Tuning a nanobody against Gar1

The target is the H/ACA RNA-protein complex protein Gar1 from Candidatus Methanomethylophilaceae archaeon.

Target sequence: MDYLGEVETITHDGKIIVRAVTTPDVNNTVFDSLEHKIGTVKRVFGPVDSPYVTVLPTTKADLNGYLNKKTYFKGENRNGKDKGRRGRN

Starting nanobody, numbered sequentially rather than by an antibody scheme: EVQLVESGGGLVQPGGSLRLSCAASGRTSSDLNTGWYRQAPGKGRELVAGIFEEVGITGYADSVKGRFTISRDNAKNTLYLQMNSLRPEDTAVYYCAFGVGENVIWRVEDMDYWGQGTLVTVSS

Here is the predicted structure of the unmutated complex.
């Protein structure tokens, strides 16, 4: 598992926003520090050096408990390569 | 298909203000990941400001922080850039840009649609 970043905010419609240190792929699974599944990556956006990641949580209950928690992801193919390596270094 | 039309550029004195508008037409994207970029003469295109309205997250180039404000009017499908305290180094062609899909980082290479640009000249 790779470190993703820390949860920065919870949206009003129940999504988790992570301030990331790297760019995951959409649909990657996101975990807490105890390897419990939190949800899946829906979207990646924002600044190059500190992107934001939208995570669709597996449950709607008590999402504010995730605030400021470290998150991790499991990715088969980390694609800074498919977007950044050829022309965006 | 999305078409973007910028307006609001012009000649302004240092310290002045301008408000740029970007009207979008065509299919509405559920991705609200848009931004303003600029290209000064003889230079590459660079990010000025980005916005992801769904969560209220904005980002600014260091050179414009505190002077420029990006905003969006979703009812009018229009993106704005309020530019205050303009300096000669802000002289450039300003472009709005729009990225589709779920992986849209605020950089030139990730934007899928561009407007034609509007010229801003800051000069005494």
């Amino acid at each position: 598992m790779d470190y993703l970043g820390e949860v920065e905010t919870i949206t009003h419609d129940g999504k988790i926003i992570v301030r990331a240190v790297t760019t995951p792929d959409v649909n990657n699974t996101v975990f807490d520090s105890l390897e419990h599944k939190i949800g899946t990556v829906k979207r990646v956006f924002g600044p190059v050096d500190s992107p934001y990641v939208t995570v669709l949580p597996t449950t709607k209950a008590d999402l504010n408990g995730y605030l400021n928690k470290k998150t991790y992801f499991k990715g088969e193919n980390r694609n800074g390569k498919d977007k950044g390596r050829r022309g965006r270094n | 298909e999305v078409q973007l039309v910028e307006s609001g550029g012009g000649l302004v004195q240092p310290g002045g203000s301008l408000r740029l508008s970007c009207a979008a037409s065509g299919r509405t994207s559920s991705d609200l990941n848009t931004g303003w970029y600029r290209q000064a003469p003889g230079k590459g295109r660079e990010l000025v400001a980005g916005i992801f309205e769904e969560v209220g997250i904005t980002g600014y180039a260091d050179s414009v922080k505190g002077r420029f404000t990006i905003s969006r009017d979703n009812a009018k499908n229009t993106l704005y850039l309020q530019m205050n305290s303009l300096r000669p180094e802000d002289t450039a062609v300003y472009y709005c840009a729009f990225g589709v899909g779920e992986n849209v980082i605020w950089r030139v290479e990730d934007m899928d649609y561009w407007g034609q640009g509007t010229l801003v000249t800051v000069s005494s």

All the structures and outcomes here are computed predictions, and none has been checked by experiment.

What does the swap Asn103Thr, in the binder's CDR3 loop, do to the starting design?

Prediction: The modelled interface improves. The starting nanobody has no reliable placement on Gar1, whereas this design docks with Thr103 against target Val44. Threonine's methyl group plausibly suits that nonpolar neighbour better than asparagine's amide does. This becomes the best design so far.

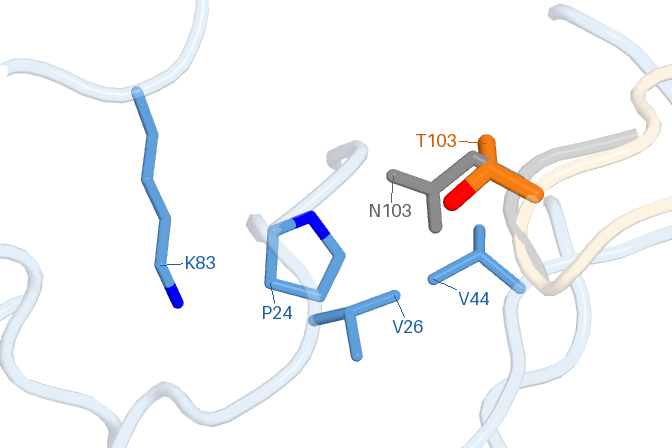
Asn103Thr near target Pro24, Val26, Val44 and Lys83, with the old side chain gray, the new one orange and target residues blue. Only one of the repeated predictions is pictured each time, with dashes for its possible hydrogen bonds; a bond that most other predictions lack is treated as absent in the text.

How does Asp31Gly, in CDR1, affect that design?

Prediction: Modelled binding is about the same. Binder Asp31 rests against target Arg43 and forms a salt bridge with it, while glycine offers a backbone hydrogen bond to the same arginine. One interaction may compensate for the other. Asp31 stays.

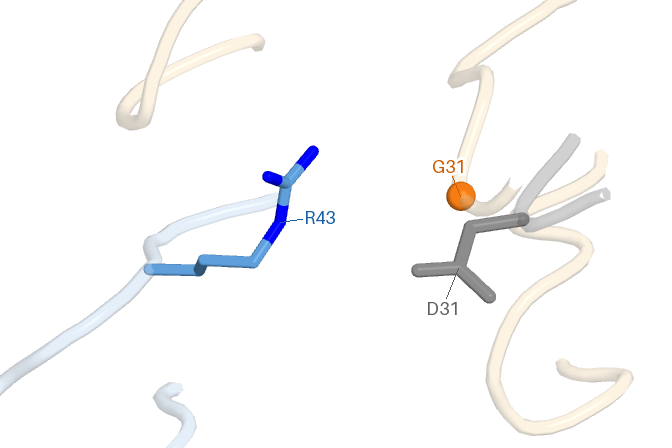
Asp31Gly beside target Arg43.

What if Asp31Val, Glu54Phe and Gly101Phe are made together, one in each CDR?

Prediction: The modelled interaction gets much weaker. Beforehand, binder Asp31 and Glu54 form salt bridges with target Arg43, Glu54 also pairs with target Lys15, and the backbone of binder Gly101 hydrogen-bonds to Arg43. Afterwards the nanobody cannot be placed with confidence. Greasy side chains probably make poor partners for this charged patch, though no single swap can be blamed. All are dropped.

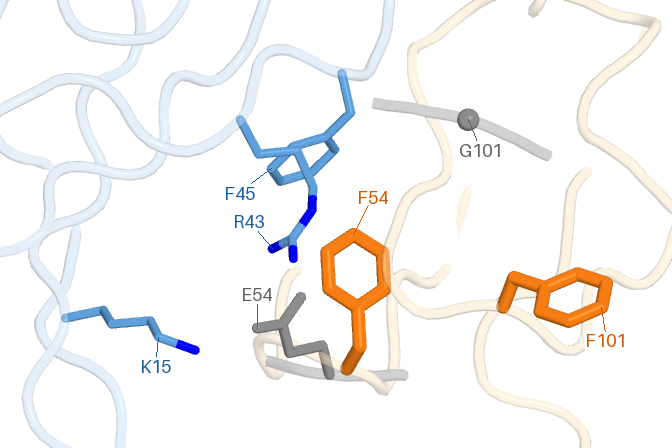
Glu54Phe and Gly101Phe with target Lys15, Arg43 and Phe45.

And what about Gly101Arg alone, in CDR3?

Prediction: This swap is expected to hurt. The well-defined docking disappears, and with it the backbone hydrogen bond to target Arg43. Both designs with a bulky residue at binder position 101 lose their placement, so the loop may need glycine's small size or flexibility. Repulsion from Arg43 could add to the problem. Gly101 stays.

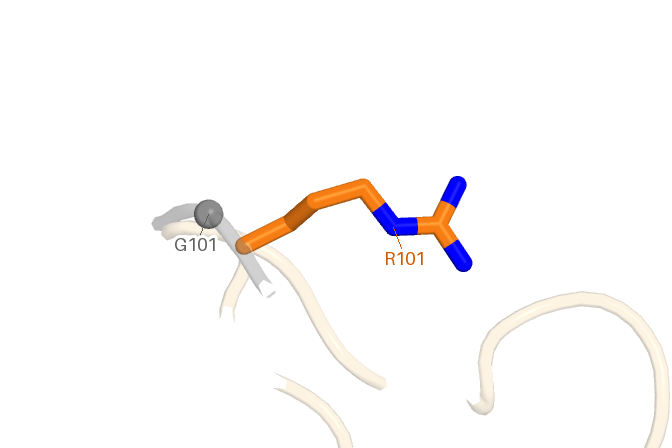
Gly101Arg, with no target residue near enough to be drawn.

What comes of combining Phe52Leu and Ile57Thr in CDR2 with Thr103Phe in CDR3?

Prediction: The modelled interface is about as good as before. Binder residue 52 keeps target Phe45 but trades Arg43 for Gly46 and Tyr52. Residue 57 leaves Phe45 and only grazes Tyr52, while the larger Phe103 reaches target Thr23 and Arg78 as well as Val44. The nanobody shifts, and its Glu54 gives up the salt bridge to target Lys15 for contacts with Phe45 and Thr54. Gains and losses seem to cancel, and the swaps are not kept.

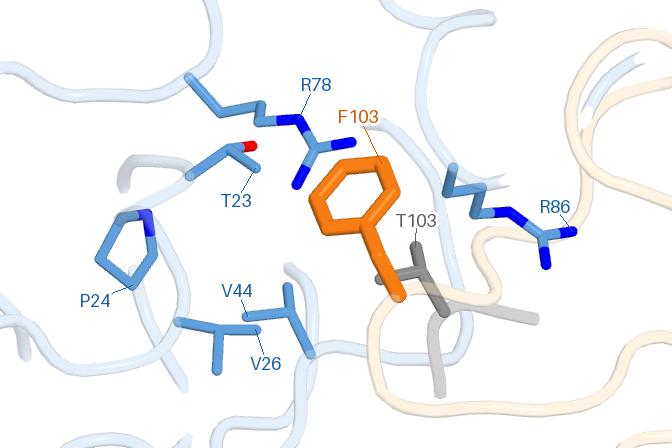
Thr103Phe among target residues including Thr23, Val44 and Arg78.

How does the binder respond to Ile57Gln, in CDR2?

Prediction: Predicted binding is weaker. Binder Ile57 lies against the rings of target Phe45 and Tyr52, and with glutamine there is no dependable model of the complex. A neutral amide may cover those rings poorly while offering little in return. Ile57 is retained.

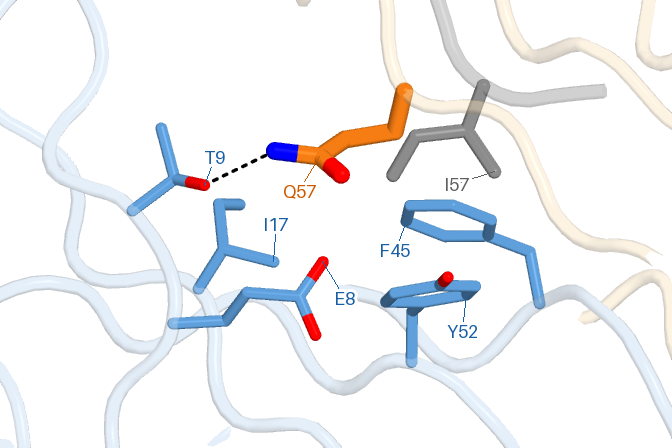
Ile57Gln with target Glu8, Thr9, Ile17, Phe45 and Tyr52.

What happens when Glu102Asp shortens an acidic side chain in CDR3?

Prediction: The modelled interaction hardly changes. The salt bridge moves from target Lys42 to Arg43, while the contact with target Val26 and the backbone-to-backbone hydrogen bond with Val44 persist. With basic residues side by side, either acid apparently finds a partner. Glu102 stays.

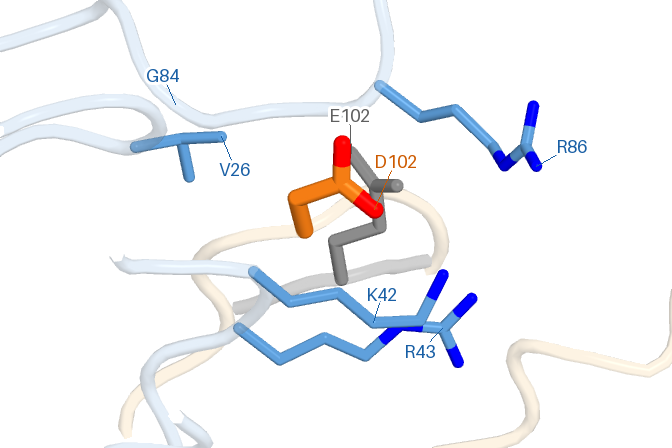
Glu102Asp near target residues including Val26, Lys42 and Arg43.

What does Ile105Phe do, further along CDR3?

Prediction: Predicted binding is stronger. Isoleucine touches target Phe45 and Val48. Phenylalanine gives up Phe45, keeps Val48, and spreads across target Thr23, Val44, Gly46, Pro47 and Pro51. A broad ring seems to fill this largely nonpolar surface better than a compact, branched side chain. Phe105 joins Thr103 in the best design so far.

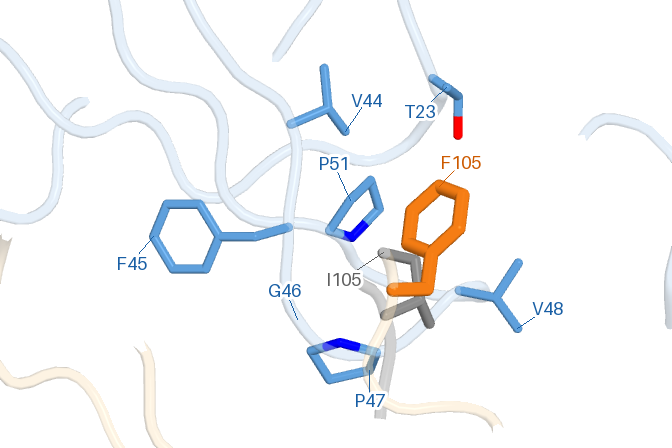
Ile105Phe with target Thr23, Val44, Phe45, Gly46, Pro47, Val48 and Pro51.

How does a design with Phe52Tyr, Glu54Asp and Trp106Asp fare?

Prediction: The modelled interface deteriorates. Binder residue 52 loses target Arg43, and the shortened acid at 54 loses its salt bridges to Lys15 and Arg43, merely brushing target His12. In CDR3, Asp106 keeps tryptophan's backbone bond to target Gly46 and its contacts with Gly46 and Pro47, but sets a charge against a nonpolar surface. The nanobody also moves, pulling its Ile57 off target Phe45. Any of these changes could contribute, and none of the swaps is kept.

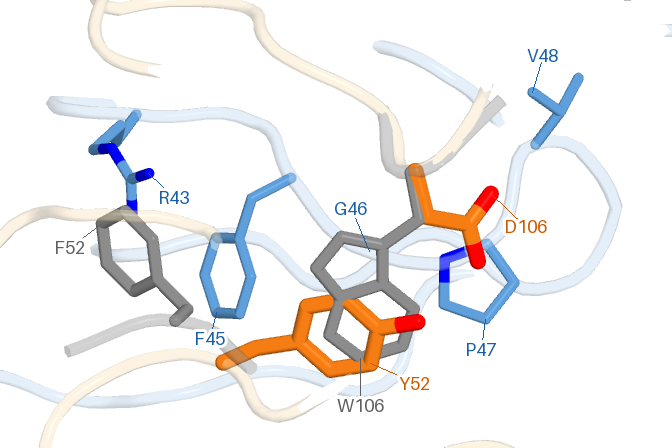
Trp106Asp and Phe52Tyr with target Arg43, Phe45, Gly46, Pro47 and Val48.

What if Phe52Thr is made by itself?

Prediction: Predicted binding holds roughly level. Threonine still touches target Phe45 but no longer Arg43. As the nanobody repositions, its Glu54 gains a hydrogen bond to target Thr54, while some CDR3 contacts lapse, including the bond from Gly101 to Arg43. The binder apparently does not need a ring at 52, but this swap is not carried forward.

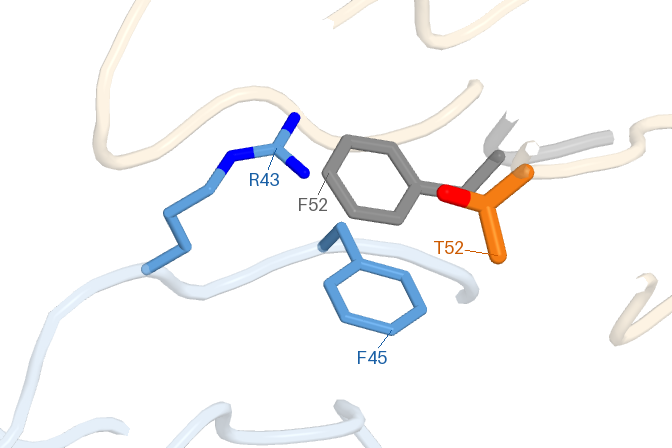
Phe52Thr beside target Arg43 and Phe45.

What is the joint effect of Asp31Ser, Glu102Asp and Thr103Ala?

Prediction: Together they are expected to hurt badly. Binder residue 31 loses its salt bridge to target Arg43 and makes no lasting contact, Asp102 pairs with Arg43 but leaves target Val26, and Ala103 only skims target Val44. Since Asp31Gly and Glu102Asp are each tolerated in an earlier design, the poorer packing at 103 is a reasonable suspect, although the combination may be what matters. The swaps are discarded.

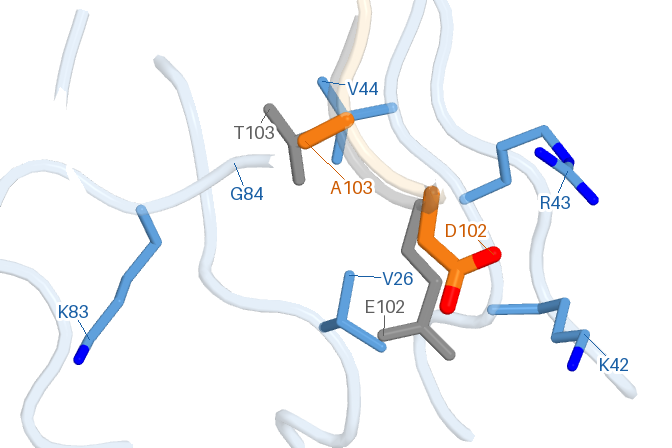
Glu102Asp and Thr103Ala near target residues including Val26, Lys42, Arg43 and Val44.

Back in CDR2, what does Phe52Gln do?

Prediction: The modelled interaction gets stronger. Glutamine keeps the contact with target Phe45 and lets go of Arg43. Elsewhere, binder Trp106 now settles against Phe45, while binder Phe105 loses target Gly46. Glutamine may be the right shape to let Trp106 share Phe45, a contact that does not appear with threonine. Gln52 enters the best design so far.

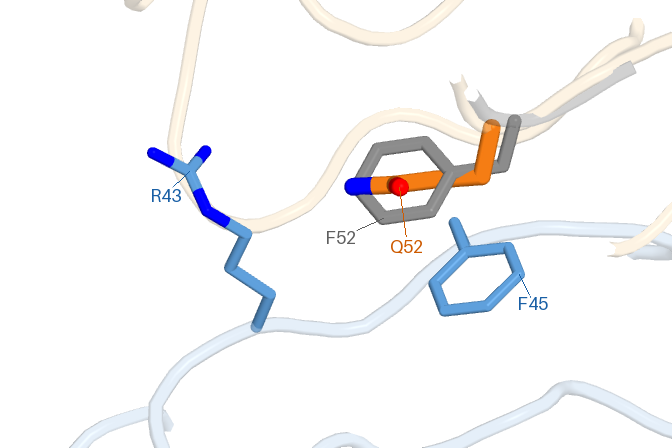
Phe52Gln beside target Arg43 and Phe45.

What follows from adding charges through Leu32Asp, Ile57Lys and Val100Lys?

Prediction: This set is expected to help. Binder Lys57 loses isoleucine's contact with target Ile17 but still lies on Phe45 and Tyr52, and it adds a salt bridge to target Glu8 and a hydrogen bond to Thr9. Lysine's hydrocarbon stem and charged tip seem well matched to this site. Binder residue 32 loses a faint contact with target Arg43, and residue 100 has no persistent contact before or after. Meanwhile, binder Asp31 engages Arg43 as Glu54 loses its salt bridge there. Lys57 offers the most visible explanation, but its effect is not isolated. All three swaps are carried forward.

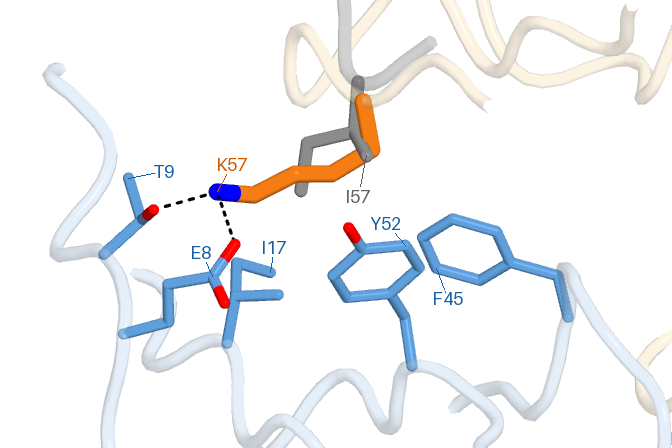
Ile57Lys with target Glu8, Thr9, Ile17, Phe45 and Tyr52.

How does this design respond to Gln52Ser?

Prediction: Predicted binding is far weaker. Serine still touches target Phe45, but binder Trp106 no longer does. That contact arrives with glutamine and leaves with it, which supports the idea that binder position 52 acts partly through Trp106, though it may not explain the whole drop. Gln52 stays.

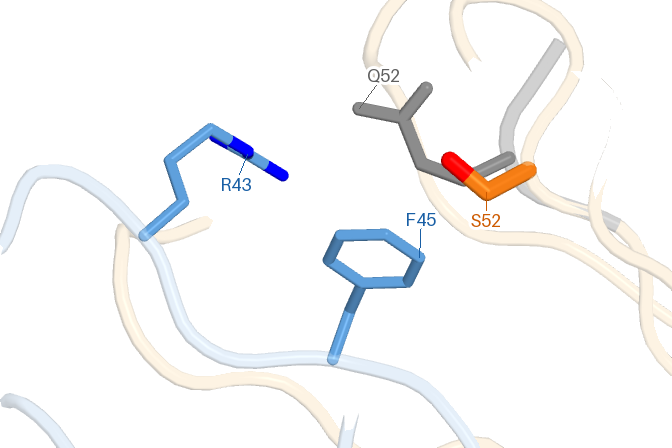
Gln52Ser beside target Arg43 and Phe45.

What about Thr58Ala, also in CDR2?

Prediction: The modelled interface is essentially unchanged. Both threonine and alanine make only glancing contact with target Tyr52, so there is probably little to gain or lose between them. Thr58 is retained.

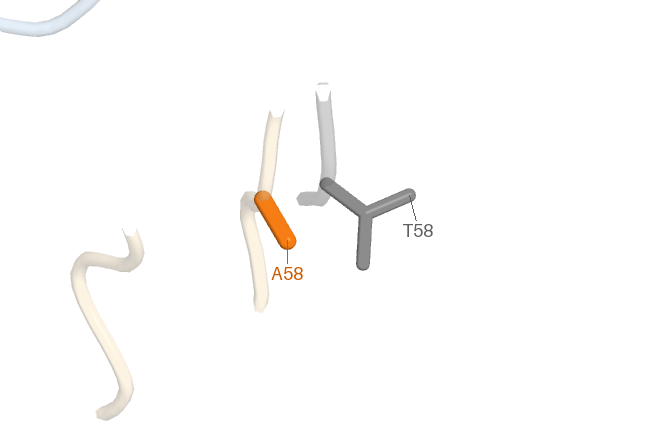
Thr58Ala, with no target residue close enough to appear.

What happens when Glu54Gln replaces an acid with an amide?

Prediction: Predicted binding stays much the same. Binder Glu54 forms a salt bridge with target Lys15 but also sits near the like-charged target Asp13. Glutamine scarcely reaches Lys15, and binder Asp31 loses its backbone bond to target Arg43. Relief from repulsion may offset the lost attraction. Glu54 stays.

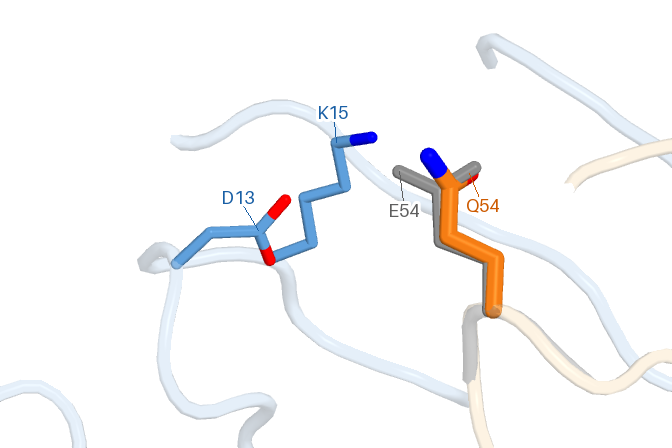
Glu54Gln with target Asp13 and Lys15.

The best design overall carries Leu32Asp, Phe52Gln, Ile57Lys, Val100Lys, Asn103Thr and Ile105Phe. Its predicted binding is far stronger than that of the starting nanobody, and its interface is modelled with confidence.

Final sequence: EVQLVESGGGLVQPGGSLRLSCAASGRTSSDDNTGWYRQAPGKGRELVAGIQEEVGKTGYADSVKGRFTISRDNAKNTLYLQMNSLRPEDTAVYYCAFGKGETVFWRVEDMDYWGQGTLVTVSS

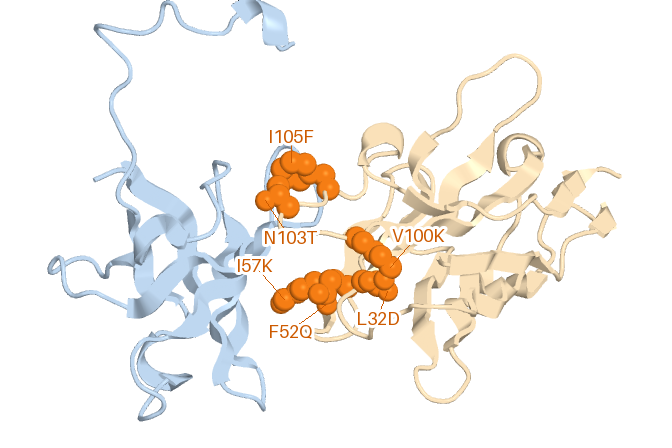
The final complex, with Gar1 pale blue, the nanobody pale orange and the side chains that differ from the start as orange spheres.

The predictions favor a binder that grips the target stretch from Arg43 to Val48. CDR3 supplies backbone hydrogen bonds, from Gly101 to target Arg43, from Glu102 and Val104 to target Val44, and from Trp106 to target Gly46. Around these bonds, the models favor nonpolar packing: threonine at binder position 103 against Val44, an aromatic ring at 105 across target Thr23, Val44, Val48 and Pro51, and tryptophan at 106 against target Phe45 and Pro47.

Target Phe45 is a hub, also surrounded by binder Asn33, Gln52, Val55 and Lys57. Glutamine is the most favorable residue tried at 52, and lysine at 57 appears to suit both the target's rings and its nearby Glu8. Binder acids at 31 and 54 complement target Arg43 and Lys15, although either charge can be removed alone at little predicted cost.

The predictions argue against bulk at binder position 101, serine at 52 and glutamine at 57. They also disfavor the combined swaps that coat the target's basic patch with greasy side chains, shrink binder residue 103 to alanine or put an acid at 106, though the share of each individual swap remains uncertain.